Designing a minibinder for Streptomyces 4-hydroxybenzoyl-CoA thioesterase

The target is 4-hydroxybenzoyl-CoA thioesterase from Streptomyces: MTRTFDIELVATTGDTNMVGNVYFATFIKWQGLCRELCLAKHAPSFLQRLDGDISALTESTSCKYLDELWVGDRVSVRMSIPWIRLHLMPLKFAYFRIDENGEKLVAQGEQMIACMRRNGREFQPGPWPAEMLALGEYMGSDIRRAFTT

The starting binder is: MSLEEELKEIMEEAAKKYVKENFGVDEFEPEVYLKGDDDVLRLYAVVELSDGKYVYLRLVFPLDSDSFEIEVLAQ

Computed backbone of the complex, before any changes:
């Protein structure tokens, strides 16, 4: 069963440019917020370890903009985890504008995050902790495939 | 000790035995996470093998059953 982690926002003047439409970089900020709230709810022990022997590196982030958002719009940001392999975990984001007529997809985003583990003074790619595997399965991620490179 | 704690210990030992038998690794403490719902306990384990490789395992124990299953999730 595939699940998303969803947050709802209202776009404010702090999210917009002078004209009143949501600034393109705000969509990336909302990815970070959605990810952090998901971890706070479903993987709090992972968050507590981030100042120790483990870190999460954001290798890439992107957003494809399909329609505009304006001050006062209700926005649903929905995150999913399509798979987990080795030290890698992609995140996908769908952004919906919500109004009296329903919802409309207005943007799509992606991140690639990598698990980094301390080896002496350096961090190197390493396995996700078991809590993150449990989160992935809860969200319906494909975690059964082995990677070959 | 609660029933969940007893089951956790049994599942951890089963995971250690599985890893020893299938990957030849001894004397390790797997990193584990236990997650339960109404009718199933799941234990997730991350096991580091020699040479920097690792294995993800999942053990599933249906509470209406006398047995559990072990599955390799990723390598």

Every structure and outcome here comes from computational prediction, with no affinity measured.

1. What does Arg58→Tyr, on the binder's third strand, do to the starting design? Predicted affinity decreases. Arg58 forms a salt bridge with target Glu137, though it also lies near the like charge of target Arg144. With tyrosine, the binder cannot be placed reliably on the target. The pairing with Glu137 probably outweighs any repulsion from Arg144, and a neutral ring cannot reproduce it. The starting design remains the running best.

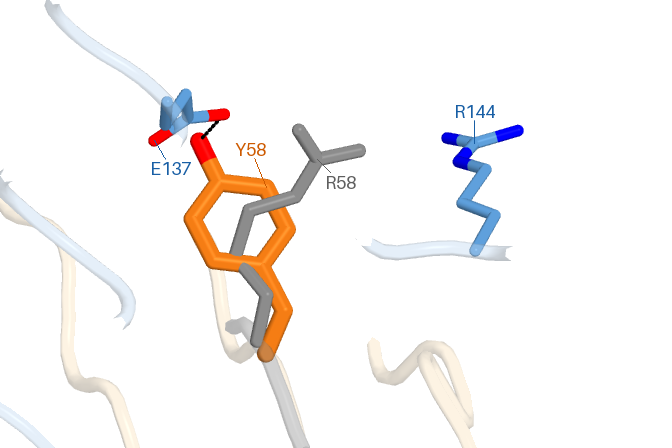
Arg58→Tyr, with the old side chain in gray, the new one in orange, and target Glu137 and Arg144 in blue. These views use one predicted model apiece and draw its polar contacts as dashes; the text counts only contacts that most of the models share.

2. How does the binder fare with Val46→Leu on its second strand? This replacement is predicted to improve binding. Valine rests against target Pro127, Pro129 and Ala130, whereas leucine meets only Pro127. Elsewhere, binder Ala74 gains contact with target Phe147, binder Glu31 leaves target Pro129, and binder Tyr54 loses contact with target Gly126 and its hydrogen bond to the backbone of target His87. A longer nonpolar side chain may seat the sheet differently against this proline-rich loop, but the contacts alone do not explain the gain. Leu46 is carried forward.

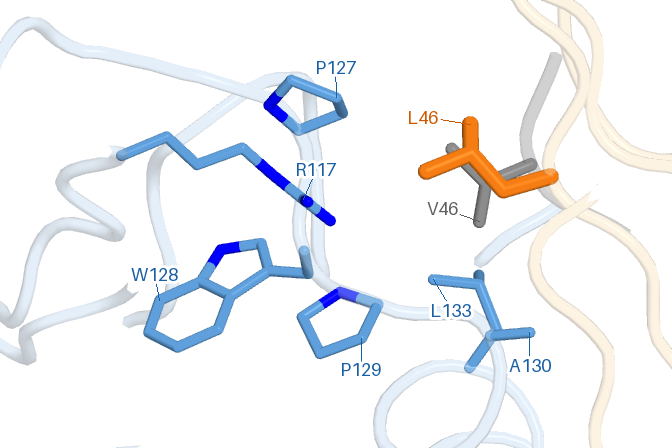
Val46→Leu beside target Arg117, Pro127, Trp128, Pro129, Ala130 and Leu133.

3. What follows from Tyr54→Leu on the binder's third strand? It is predicted to impair binding. Tyrosine lies against target Pro127, and leucine keeps that contact while also reaching target Phe147. Both partners suit a nonpolar side chain, so the contacts offer no clear reason for the decline. The running best keeps Tyr54.

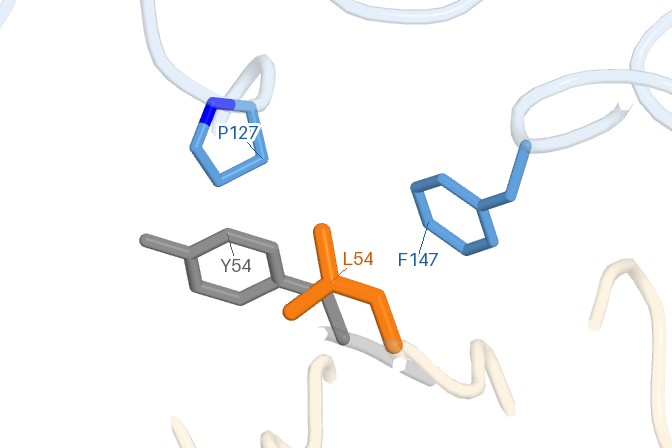
Tyr54→Leu with target Pro127 and Phe147.

4. What happens when Tyr44→Phe/Ala74→Ile alters the binder's second and fourth strands together? Predicted affinity is about unchanged. Tyr44 touches target Ala130, Ala134 and Glu137 and hydrogen-bonds to the last. Phenylalanine, lacking the hydroxyl, gives up that bond but adds target Leu133 and Ile143. Ala74 sits against target Phe147, while isoleucine only grazes target Ala146. The binder also shifts: its Glu29 replaces its Glu31 in pairing with target Arg117, its Arg42 pairs with target Glu137, and its Tyr33 leaves target Ala130 and Glu131. Gains and losses may cancel, and neither replacement can be judged alone. Neither is kept.

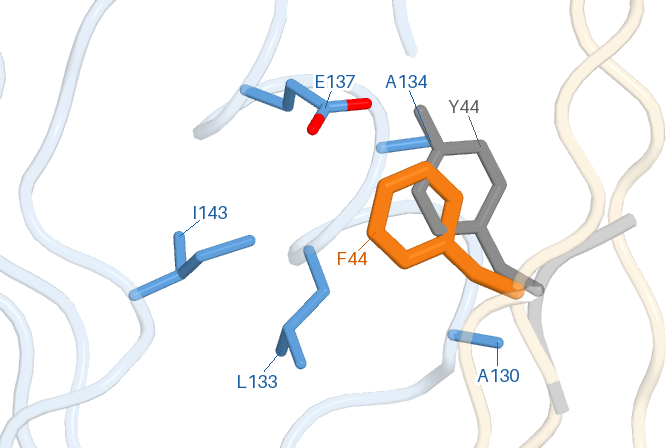
Tyr44→Phe among target Ala130, Leu133, Ala134, Glu137 and Ile143.

5. How does Leu73→Gln, on the binder's fourth strand, compare with the running best? Predicted affinity decreases. Leucine nestles against target Ile143 and Arg144, but glutamine finds no lasting partner, and neighbouring binder Ala74 loses target Phe147. A polar amide is probably a poor match for the hydrocarbon surface around Ile143. Leu73 stays.

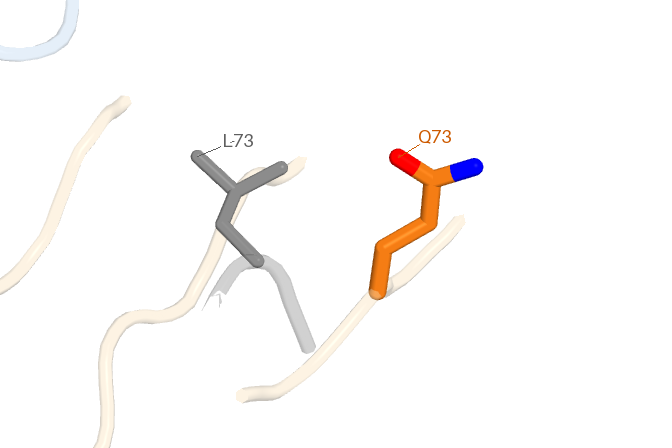
Leu73→Gln, with the old binder laid onto the new pose and no target residue near enough to draw.

6. What is the effect of Glu71→Gln on the same binder strand? The replacement is predicted to impair binding. Glu71 forms a salt bridge with target Arg144, whereas glutamine makes no consistent contact. Since the side chains are nearly the same size and shape, the missing negative charge is the likely cause. The running best is unchanged.

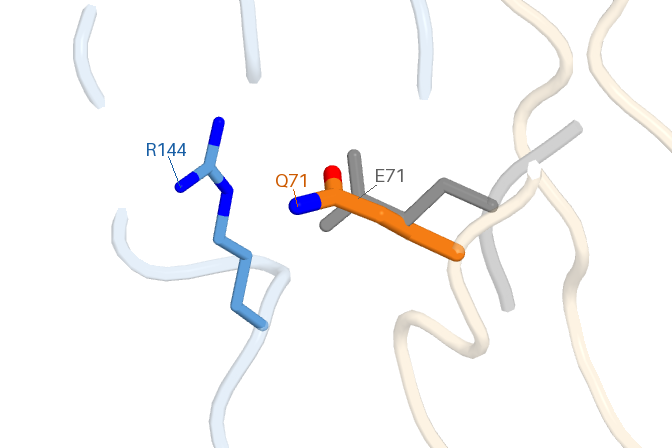
Glu71→Gln near target Arg144.

7. And what if the binder takes Glu71→Ala? Predicted affinity again decreases. The salt bridge to target Arg144 disappears, and the methyl group establishes nothing in its place. A long polar residue and a small nonpolar one have now both fallen short, which strengthens the inference that charge matters here. Glu71 is retained.

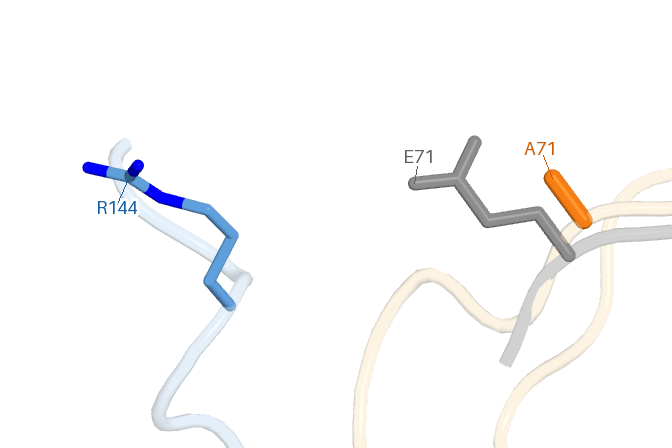
Glu71→Ala near target Arg144.

8. What comes of Tyr56→Phe on the binder's third strand? Predicted affinity increases. Tyrosine hydrogen-bonds to the backbone of target Trp128 and touches target Leu133 and Phe147. Phenylalanine forfeits the bond, keeps those neighbours, and adds target Ala130, Ala134 and Ile143. Binder Glu31 now meets target Pro129 and binder Leu73 meets target Glu137, while binder Tyr44 loses its packing against Glu137 and binder Leu46 leaves target Pro127. With no hydroxyl to satisfy, the ring can probably settle more fully into the nonpolar patch formed by the target's helix and the following loop. Phe56 joins Leu46 in the running best.

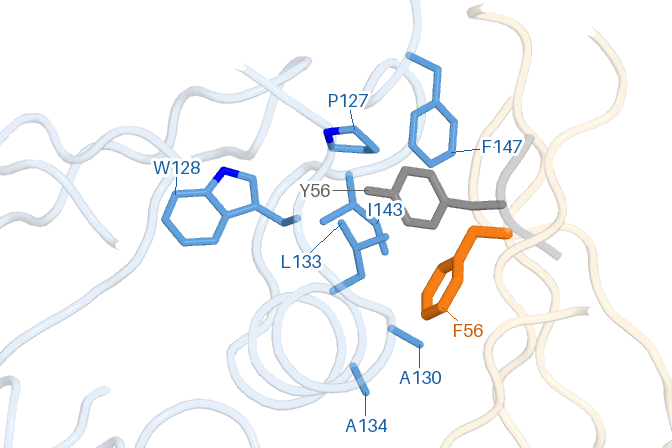
Tyr56→Phe with target Pro127, Trp128, Ala130, Leu133, Ala134, Ile143 and Phe147.

9. How does the binder respond to Tyr33→Trp/Phe56→Met? Predicted affinity decreases sharply. In the running best, Tyr33 on the first strand covers target Ala130, Glu131 and Ala134, while Phe56 occupies the adjoining nonpolar patch. The variant has no dependable modelled position, so its contacts are unknown. Tryptophan may crowd the helix, or flexible methionine may fill the patch less well than a ring, but this round cannot separate the two. Both replacements are dropped.

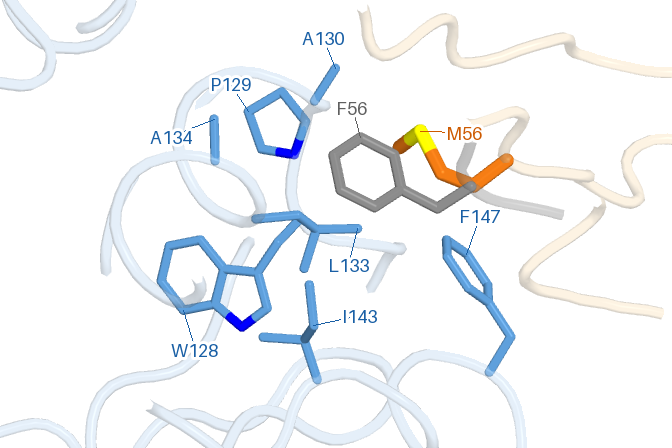
Phe56→Met with target Trp128, Pro129, Ala130, Leu133, Ala134, Ile143 and Phe147.

10. Where does Glu31→Asp/Tyr54→Leu, on the binder's first and third strands, leave the design? Together they are predicted to improve binding. Glu31 forms salt bridges with target Arg49 and Arg117 and touches target Pro129. The shorter aspartate instead sits against target Ala130 and hydrogen-bonds to its backbone. Ala130 lies at the start of a helix, where exposed backbone NH groups generally suit a carboxylate. Leu54 touches target Pro127 and Phe147, as Tyr54 does by this stage, and binder Leu46 gains target Pro129 and Ala130. The contacts and round 3 point toward Asp31, although this pair alone cannot assign the credit. Both replacements are carried forward.

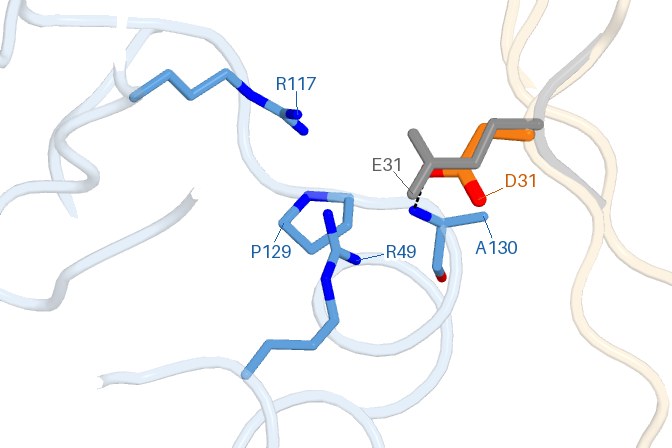
Glu31→Asp with target Arg49, Arg117, Pro129 and Ala130.

11. What does Gln75→Glu do at the binder's C-terminus? Predicted affinity stays about level. Glutamine only brushes target Arg144, Phe147 and Thr148, and glutamate similarly skims Arg144 and Phe147. No salt bridge forms despite the nearby arginine, perhaps because the chain end is too mobile to hold one. Gln75 remains.

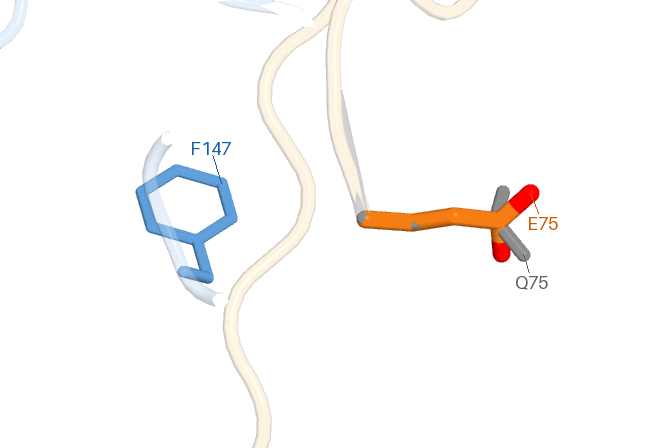
Gln75→Glu beside target Phe147.

12. What about Leu41→Met on the binder's second strand? Little change in binding is predicted. Neither side chain keeps contact with the target, so exchanging one nonpolar residue for another of similar size presumably leaves the interface undisturbed. The running best keeps Leu41.

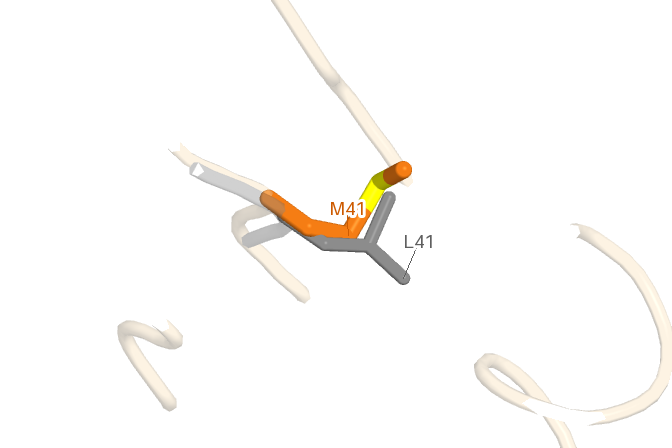
Leu41→Met, with no target residue close enough to be shown.

13. How does Lys35→Val on the binder's first strand turn out? Predicted affinity is much the same. Lysine makes only glancing contact with target Tyr138, and the shorter valine has no regular partner. This position seems to lie at the rim, where neither lysine's reach nor its charge contributes much. The replacement is not adopted.

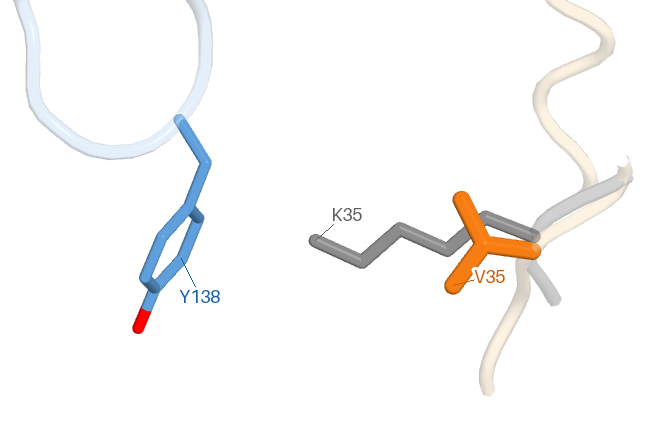
Lys35→Val near target Tyr138.

14. What results from Leu73→Ala on the binder's fourth strand? It is predicted to impair binding. Leucine now presses against target Glu137 and Ile143, whereas alanine scarcely reaches them or target Arg144. Binder Arg58 gains packing against Glu137, but not enough to compensate. Taken with round 5, this suggests that the position needs both bulk and nonpolar character, since glutamine offers only the first and alanine only the second. Leu73 is kept.

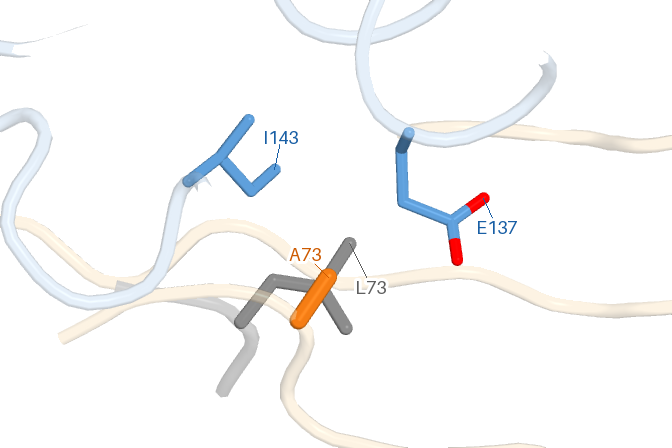
Leu73→Ala with target Glu137 and Ile143.

15. What happens with Phe56→Val/Ala74→Thr on the binder's third and fourth strands? The pair is predicted to impair binding severely. Phe56 spans target Ala130, Leu133, Ala134, Ile143 and Phe147, and Ala74 fits against target Arg144 and Phe147. No trustworthy arrangement emerges for the variant. Valine is plausibly too short for the patch, though a larger, more polar threonine could also disturb the fit. As in round 9, a large loss accompanies removal of the ring, but a second replacement prevents a firm attribution. The running best stands.

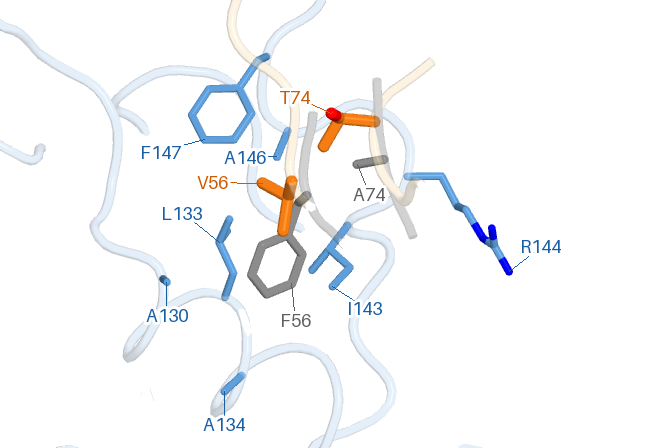
Phe56→Val/Ala74→Thr with target Ala130, Leu133, Ala134, Ile143, Arg144, Ala146 and Phe147.

16. How does Asp31→Ile on the binder's first strand affect the design? Predicted affinity decreases greatly. Aspartate touches target Ala130 and accepts a hydrogen bond from its backbone, while the isoleucine variant cannot be positioned with confidence. A branched hydrocarbon cannot make that bond, and it may crowd the start of the helix or shield a backbone NH from water. Asp31 stays.

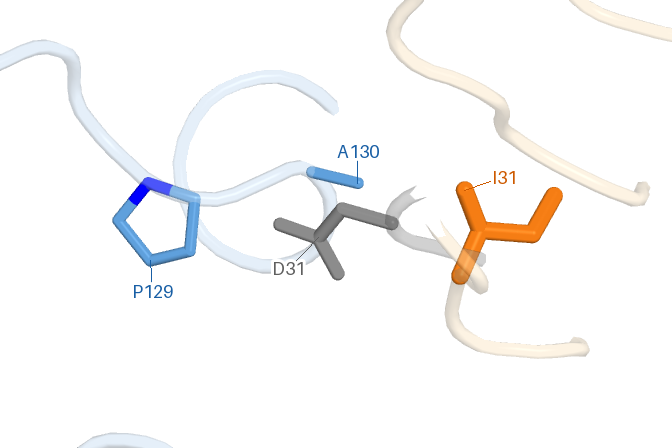
Asp31→Ile, with the variant laid onto the earlier design's pose, beside target Pro129 and Ala130.

17. What does Leu54→Tyr, restoring the binder's original residue, do now? Predicted affinity is essentially unchanged. Either side chain lies against target Pro127 and Phe147. This variant differs from the running best of round 8 only by Asp31, so aspartate probably accounts for the gain in round 10. Leucine's disadvantage in round 3 appears to depend on the surrounding residues. Leu54 is retained.

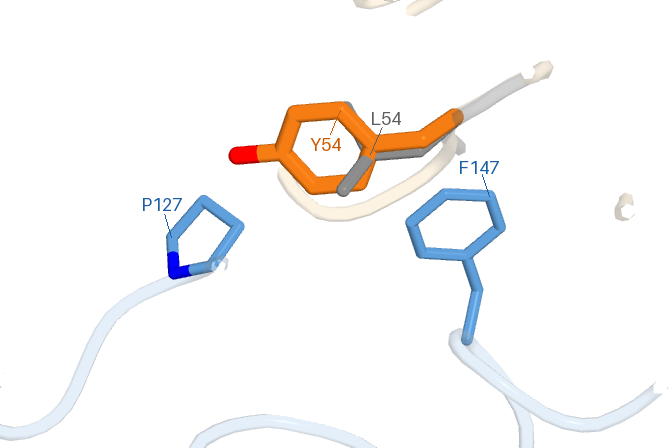
Leu54→Tyr with target Pro127 and Phe147.

The best design overall comes from round 10 and carries Glu31→Asp/Val46→Leu/Tyr54→Leu/Tyr56→Phe. Its interface is confidently modelled, and it is predicted to bind far better than the start.

Its sequence is: MSLEEELKEIMEEAAKKYVKENFGVDEFEPDVYLKGDDDVLRLYALVELSDGKLVFLRLVFPLDSDSFEIEVLAQ

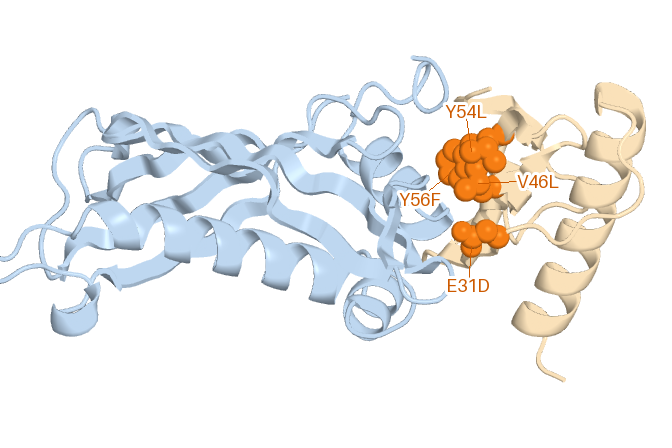
The whole final complex, with the target in pale blue, the binder in pale orange, and side chains that differ from the start as orange spheres.

Against this target, the predictions favor a sheet that covers the helix running from Ala130 to Tyr138 and its flanking loops. At the centre, they favor phenylalanine at binder position 56, facing target Ala130, Leu133, Ala134, Ile143 and Phe147. Around it, leucine is preferred at binder position 46, by target Pro129 and Leu133, and at position 73, by target Ile143. Binder Tyr33 and Tyr44 lie along the helix and binder Ala74 meets target Phe147, though none of these is tested alone. Binder position 54 accepts leucine or tyrosine in the final setting.

Among polar contacts, the predictions favor a short hydrogen-bond acceptor, aspartate, at binder position 31 for the backbone of target Ala130, and arginine at binder position 58 for target Glu137. They also favor glutamate at binder position 71 where it is tested, although its salt bridge to target Arg144 is not among the final contacts. The replacements tried at binder positions 35, 41 and 75 make little difference. The predictions argue against removing the binder's charges at 31, 58 or 71, against a small or polar residue at 73, and, less certainly, against giving up the aromatic ring at 56.